The target is ABC-three component system middle component 1, from Bacillaceae.

Target sequence: MSNFNRVHNRLIQKNFTTLENEEVEREGFSLYVNETISVFLKQIHTELELENIKFYSNQIRLILLEQGKNIYNSYLIICADKEMDYEKFYMIERNNIVLRKYVVRDENDLNRIPFFR

Starting nanobody, numbered sequentially along the chain: EVQLVESGGGLVQAGGSLRLSCAASGFTGIIYFMTWYRQAPGKEREWVAAIIIDGKTRYADSVKGRFTISRDNSKNTVYLQMNSLKPEDTAVYYCNVDSDDDGYNYVDYWGQGTQVTVSS

Structure prediction before any mutation:
């Protein structure tokens, strides 16, 4: 099972619904929402895509501003292959620029996400 | 010490133009995200426009086509060109900038505001 599908299934289990948004989809995200939380889900295929993480975060901030949504209730979940370097992912998750971020490489990484516990 | 200084406000007749500036100083990191907000008397502060470091911009629906946000990264300065001004644009305009403290801490900073008054 892909890590994208692992996260998708857990979001659905936690009563998130998908929200259609052309701009979100054009930028390569899938958007999930409940009454209070927005989750942007992105699959990456290379470690080089990690260099764009701050641009992804800022794109999401622009979208949230236009929608009038609270940026502190929003998350970016990045699905990656488990062979990718853990130290880069740890640095990404410690990044406190506005948007909370998690990297999922396997099932165990889901347990670090607050609204999945 | 981090400082944001807005300038360029004033009194203008409807249909006129103003250019606001916000100079940011004292930052040690990269400024990825710069925004303008405004607050009219008796109203909540509302978002006007935002620009990120790669040049992408967004605007509130009420100002699209009339206002243009831009930035000069060499001066850490954001601008708001306001054209075709209307009386409902009357407000105190605030600059907002995020600090990137080595990517680990979010701290936002606000300027003092600059008054824009549009007479009918």
């Amino acid at each position: 099972m892909s890590n994208f599908n692992r996260v998708h299934n857990r979001l659905i289990q936690k009563n998130f619904t998908t929200l259609e948004n052309e701009e979100v989809e054009r930028e390569g995200f899938s958007l999930y929402v409940n009454e209070t939380i927005s989750v942007f889900l992105k699959q990456i295929h290379t470690e080089l895509e990690l260099e764009n993480i701050k641009f992804y975060s800022n794109q999401i901030r622009l979208i949230l501003l236009e929608q009038g949504k609270n940026i502190y209730n929003s998350y970016l979940i990045i699905c990656a292959d488990k062979e990718m370097d853990y130290e880069k992912f740890y640095m990404i998750e410690r990044n406190n620029i506005v948007l909370r971020k998690y990297v999922v490489r396997d099932e165990n990484d889901l347990n670090r996400i607050p609204f999945f516990r | 010490e981090v400082q944001l200084v807005e300038s360029g406000g004033g009194l203008v007749q409807a249909g006129g133009s103003l250019r606001l500036s916000c100079a940011a100083s004292g930052f040690t990191g990269i400024i990825y995200f710069m925004t303008w907000y405004r607050q009219a008397p008796g109203k909540e502060r509302e978002w006007v426009a935002a620009i990120i470091i790669d040049g992408k911009t967004r605007y509130a629906d009420s100002v699209k086509g009339r206002f243009t946000i831009s930035r000069d990264n060499s001066k850490n300065t954001v601008y708001l060109q306001m054209n075709s001004l209307k009386p409902e644009d009357t407000a105190v305009y605030y600059c907002n900038v995020d600090s990137d403290d080595d990517g680990y801490n979010y701290v936002d900073y606000w300027g003092q505001g600059t008054q824009v008054t549009v007479s009918s």

Every structure and binding effect here is a computed guess, presumably reasonable but not measured.

What happens if the binder takes R58F in CDR2, with G103F and Y104H in CDR3? The starting design has no reliable placement on the target, so the old residues have no contacts to assign.

Prediction: The effect is negative. The binder still finds no definite position, so contacts cannot explain the result. The starting design remains the parent sequence, on which new mutations are made.

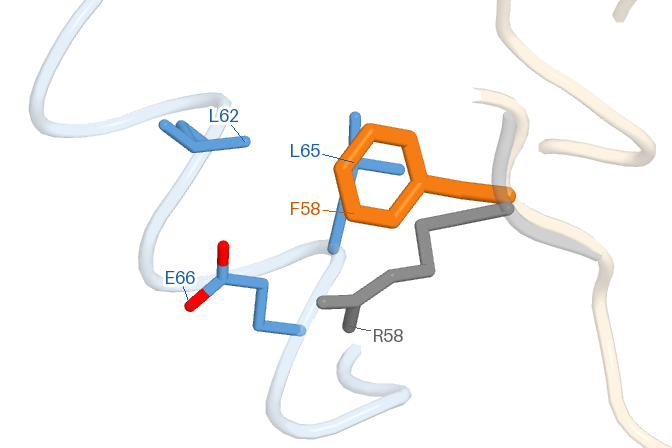
R58F near target L62, L65 and E66, with the old binder laid onto the new pose, the old side chain gray, the new one orange and target residues blue. Here and below, any dashes link polar atoms that lie close in one sampled model; the discussion ignores those that don't recur across predictions.

How does the same unplaced binder fare with R58Y, D98L and Y104G?

Prediction: This combination is deleterious. Again no trustworthy complex emerges, and no single mutation can be blamed.

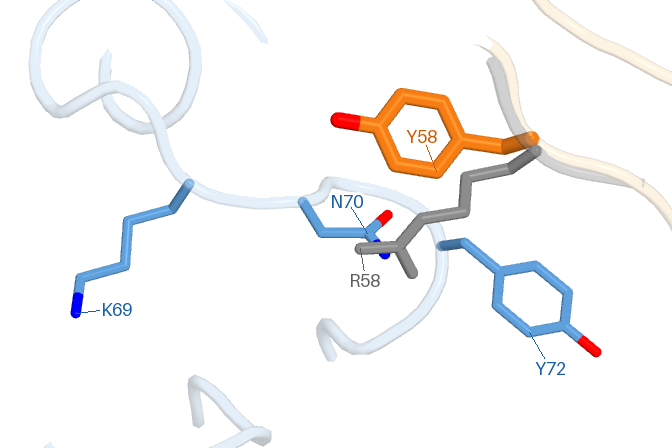
R58Y near target K69, N70 and Y72, with the old binder laid onto the new pose.

What about D54F alone, which makes an acidic CDR2 residue with no assigned partner aromatic?

Prediction: The mutation is deleterious. The binder's position stays uncertain, leaving no structural explanation.

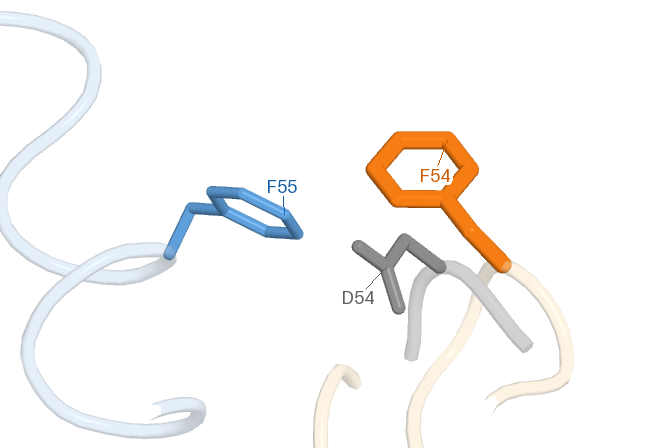
D54F beside target F55.

And R58A, which trims a long, charged CDR2 side chain, also without assigned contacts, to a methyl group?

Prediction: The effect is positive, and R58A enters the parent sequence. The binder now settles into a defined position, with its A58 against target L62 and E66. A small side chain probably lets CDR2 approach this helix closely. The results with phenylalanine and tyrosine fit that idea, though both came with other mutations.

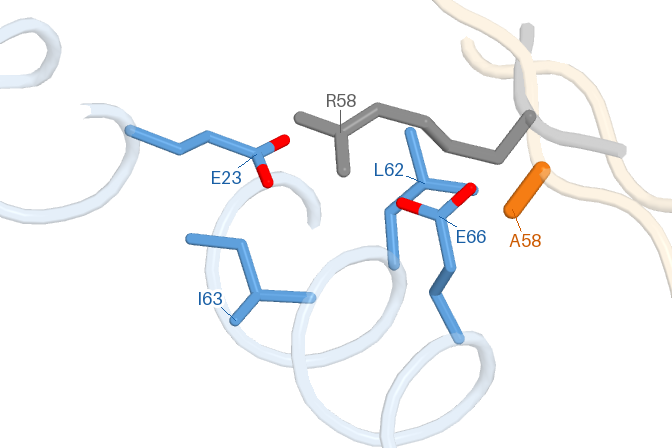
R58A with target E23, L62, I63 and E66.

Binder F33, in CDR1, now lies against target N58, R61, L62 and L65, and binder I53, in CDR2, against target F55. What follows from F33Y and I53T together?

Prediction: The pair is strongly deleterious, and the complex loses its definition. Both mutations add a hydroxyl where a nonpolar side chain meets the target, but this round cannot separate their effects.

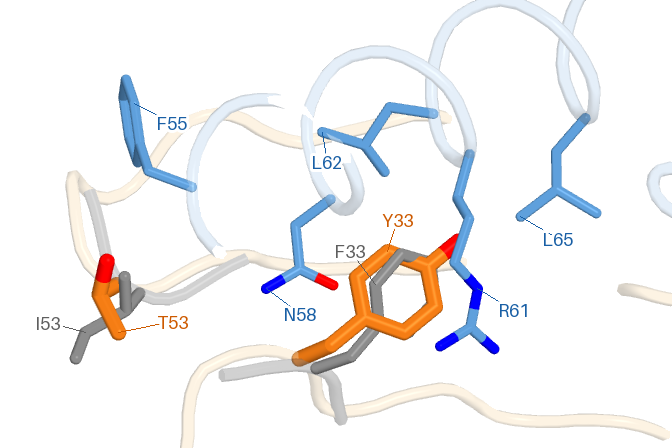
F33Y and I53T with target F55, N58, R61, L62 and L65.

Suppose F33Y, at that same helix contact, comes with G29F, at a CDR1 position that has no lasting contact with the target. What then?

Prediction: The effect is negative. The binder cannot be placed reliably, so there are no new contacts to interpret.

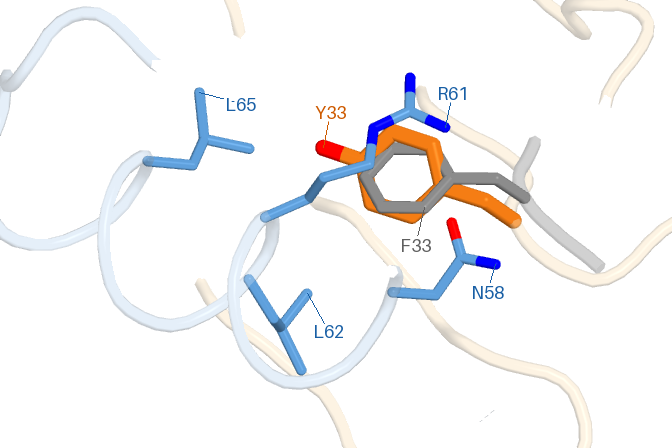
F33Y with target N58, R61, L62 and L65.

What does F33Y do by itself, adding only a hydroxyl to the ring that meets target N58, R61, L62 and L65?

Prediction: It is strongly deleterious, and the binding position becomes uncertain. In this parent sequence, the hydroxyl may lack room or a hydrogen-bond partner. F33Y could therefore account for the earlier loss without any help from I53T.

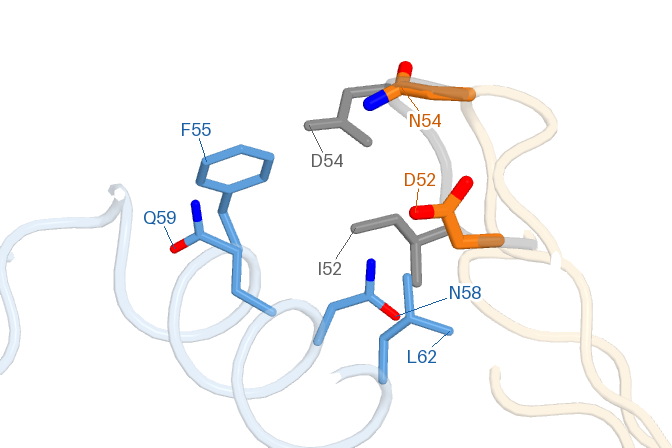
I52D and D54N with target F55, N58, Q59 and L62.

Correction needed before continuing: the rounds above must follow their true order, in which the mutations I52D, D54N and N105D come just before F33Y alone. Binder I52 rests on target N58, Q59 and L62, binder D54 meets target F55, and binder N105 has no stable partner. What do those three mutations do?

Prediction: The effect is strongly negative, with no dependable complex. Burying a charge in place of I52 is a plausible cause, though it is not isolated.

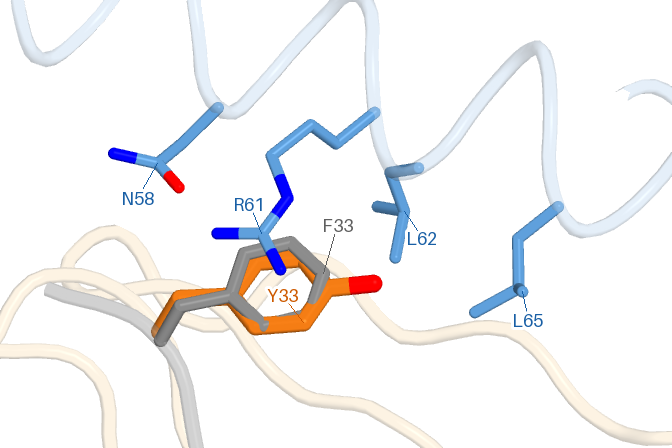
F33Y as a single mutation, with target N58, R61, L62 and L65.

Binder Y59, in CDR2, only grazes target E66. What comes of Y59R?

Prediction: The mutation is neutral and is not kept. The arginine forms no persistent contact despite the nearby acid, suggesting that this side chain contributes little.

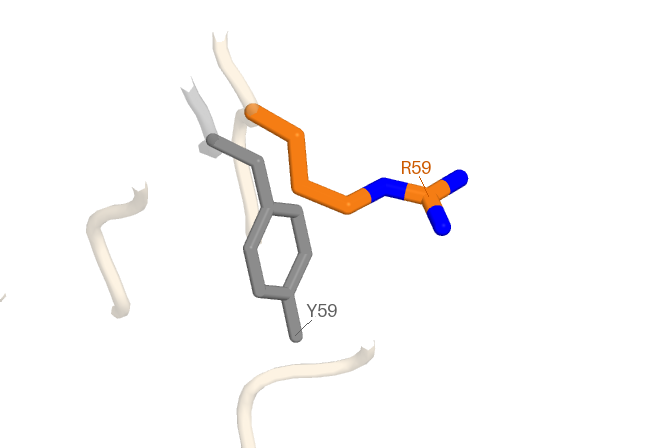
Y59R, with no target residue close enough to draw.

Binder Y32 leans on target K54 and N58, binder I53 on target F55, and binder G103 has no regular partner. What happens with Y32G, I53T and G103N?

Prediction: The set is beneficial, and all three join the parent sequence. Binder G32 and T53 only brush target N58 and F55, respectively, and binder N103 makes no lasting contact, but binder I52 now reaches target F55. Less bulk may let the loops seat better, although no mutation can be credited individually.

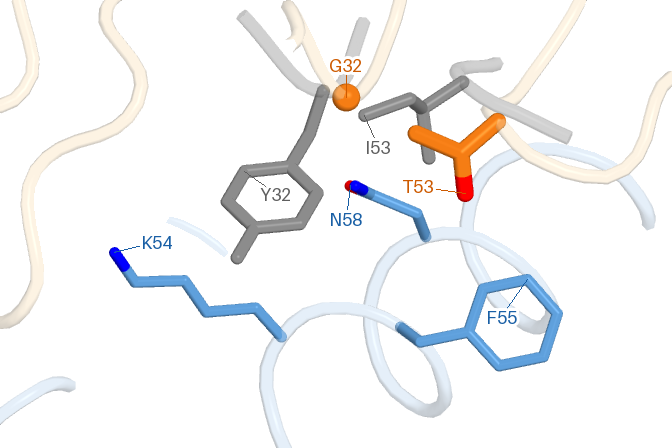
Y32G and I53T with target K54, F55 and N58.

Binder F33 now sits against target N58, R61 and L62. What is the effect of F33N?

Prediction: It is strongly negative, and the binder has no clear placement. A small, polar amide probably cannot replace the broad ring surface lying on the helix.

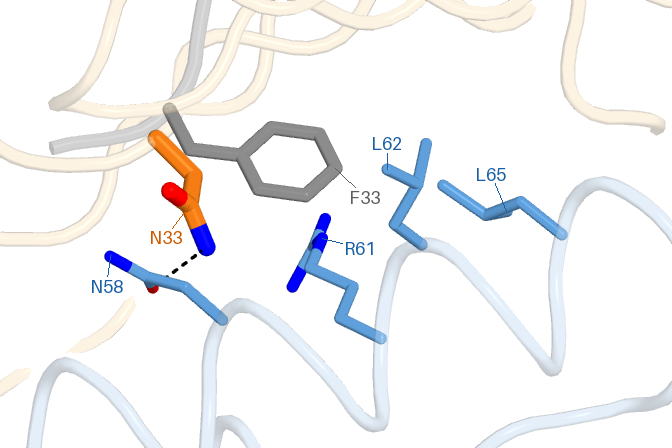
F33N with target N58, R61, L62 and L65.

How does F33Y behave in this parent sequence, at the same contact with target N58, R61 and L62?

Prediction: Here it is neutral, and the parent sequence stays unchanged. Tyrosine keeps those contacts, and the backbone of binder G32 gains a hydrogen bond to target N58, while binder I52 loses target F55. The three recently adopted mutations apparently make the hydroxyl tolerable.

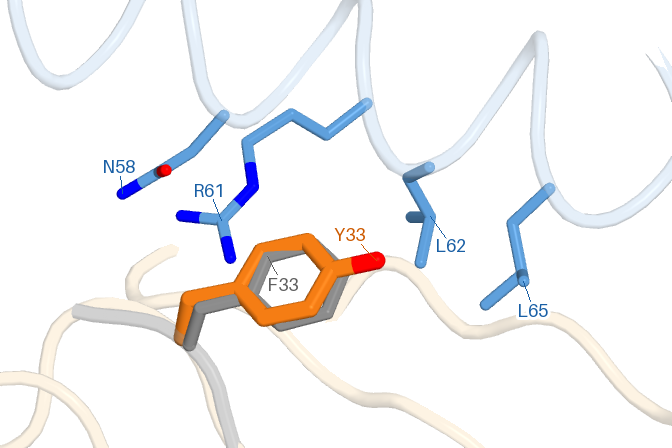
F33Y with target N58, R61, L62 and L65.

Binder K56 forms a salt bridge with target E27, and binder D101 shares a backbone hydrogen bond with target K54. What if K56S and D101E accompany F33Y at the helix?

Prediction: The combination is strongly deleterious, leaving the complex undefined. Since F33Y alone is tolerated, losing the salt bridge is a reasonable suspect, but D101E may contribute.

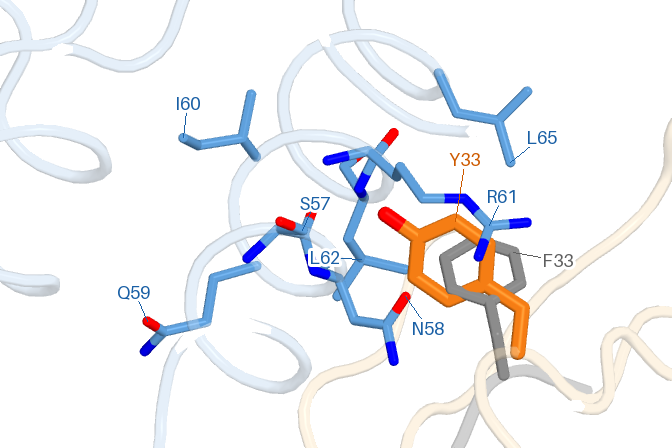
F33Y with target N58, R61, L62 and their neighbours, the variant laid onto the earlier design's pose.

Binder I51 lightly touches target L62, binder A58 meets target L62 and E66, and binder D101 has its backbone bond with target K54. What do I51N, A58T and D101Y bring?

Prediction: Their effect is strongly negative, and no reliable arrangement remains. Threonine may crowd the spot that suits alanine, though either other mutation could disturb its own loop.

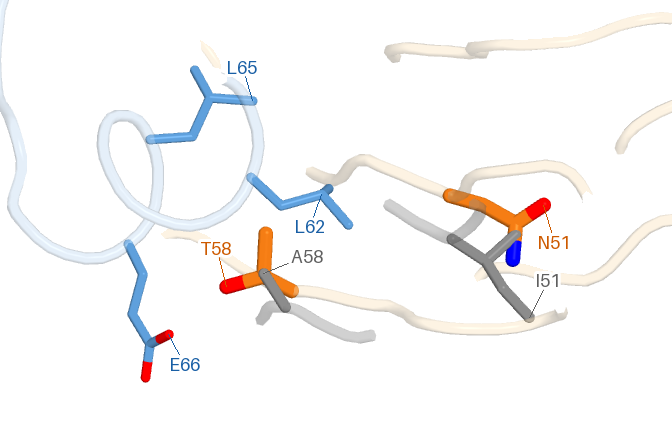
A58T and I51N with target L62, L65 and E66.

Binder G32 skims target N58, and binder A50 skims target L62 and L65. How do G32P and A50K fare?

Prediction: They are strongly deleterious, and the binder loses its defined position. Proline may restrict CDR1, or lysine may push a long, charged chain against the leucines.

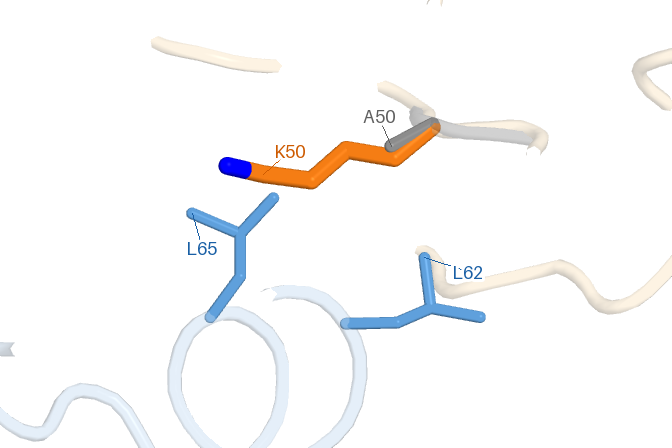
A50K with target L62 and L65, the variant laid onto the earlier design's pose.

Binder I52 contacts target F55, N58, Q59 and L62, beside the patch covered by binder F33. What results from F33Y with I52E?

Prediction: The effect is strongly negative, with no convincing placement. Because F33Y alone is neutral, I52E is implicated. As with I52D, a carboxylate is probably costly to bury against phenylalanine and leucine.

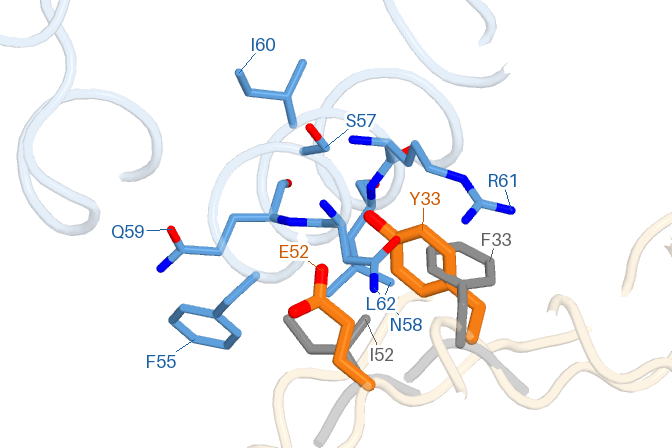
F33Y and I52E with target F55, N58, Q59, R61, L62 and their neighbours, the variant laid onto the earlier design's pose.

Binder G29 still has no consistent target contact, while binder F33 meets target N58, R61 and L62. What do G29F and F33Y do in this parent sequence?

Prediction: The pair is beneficial, and both are kept. Binder Y33 retains the ring's contacts, and backbone hydrogen bonds appear from binder G32, Y59 and D98 to target N58, E66 and R61, respectively. Comparison with F33Y alone points to G29F. Since binder F29 makes no steady contact, it may act by shaping CDR1.

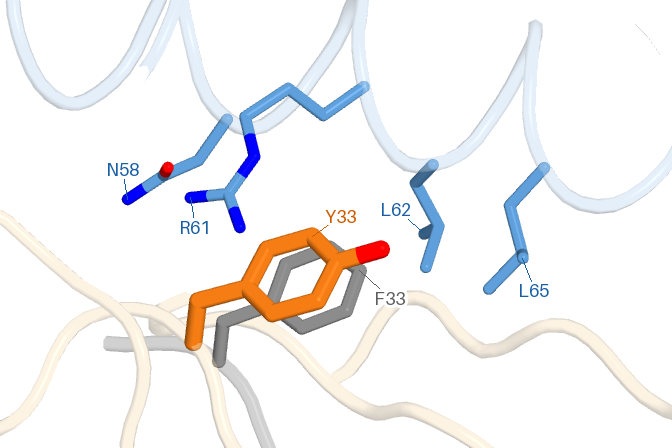
F33Y with target N58, R61, L62 and L65.

The best design carries G29F, Y32G, F33Y, I53T, R58A and G103N, and their combined predicted effect relative to the start is strongly positive.

Final sequence: EVQLVESGGGLVQAGGSLRLSCAASGFTFIIGYMTWYRQAPGKEREWVAAIITDGKTAYADSVKGRFTISRDNSKNTVYLQMNSLKPEDTAVYYCNVDSDDDNYNYVDYWGQGTQVTVSS

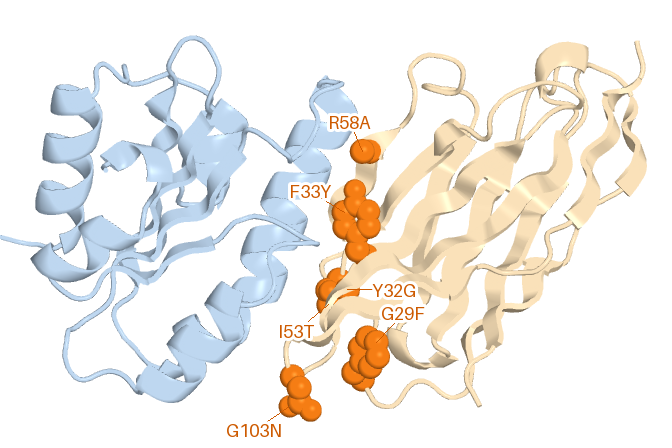
The final complex, with the target pale blue, the binder pale orange and side chains that differ from the start as orange spheres.

What, then, does this target want? The predictions favor close packing along the target helix from K54 to E66. The binder supplies an aromatic ring at 33 against target N58, R61 and L62, a hydrophobic I52 between target F55 and L62, and a small A58 against target L62 and E66. Framework W47 covers target L65 and E66.

Complementary charges surround this core: binder K56, K64, D98 and D102 pair with target E27, E66, R61 and K54, respectively. In CDR3, binder Y104 rests on target K54 and I92, and binder Y106 on target I97 and V98, though none of these roles is tested alone.

The predictions disfavor an acid at binder position 52, a small polar residue at 33 and arginine at 58. Less certainly, they argue against other bulk at 58, lysine at 50 and losing K56. They favor G29F with F33Y only once Y32G, I53T and G103N are present, so a mutation's predicted value depends on the loops around it.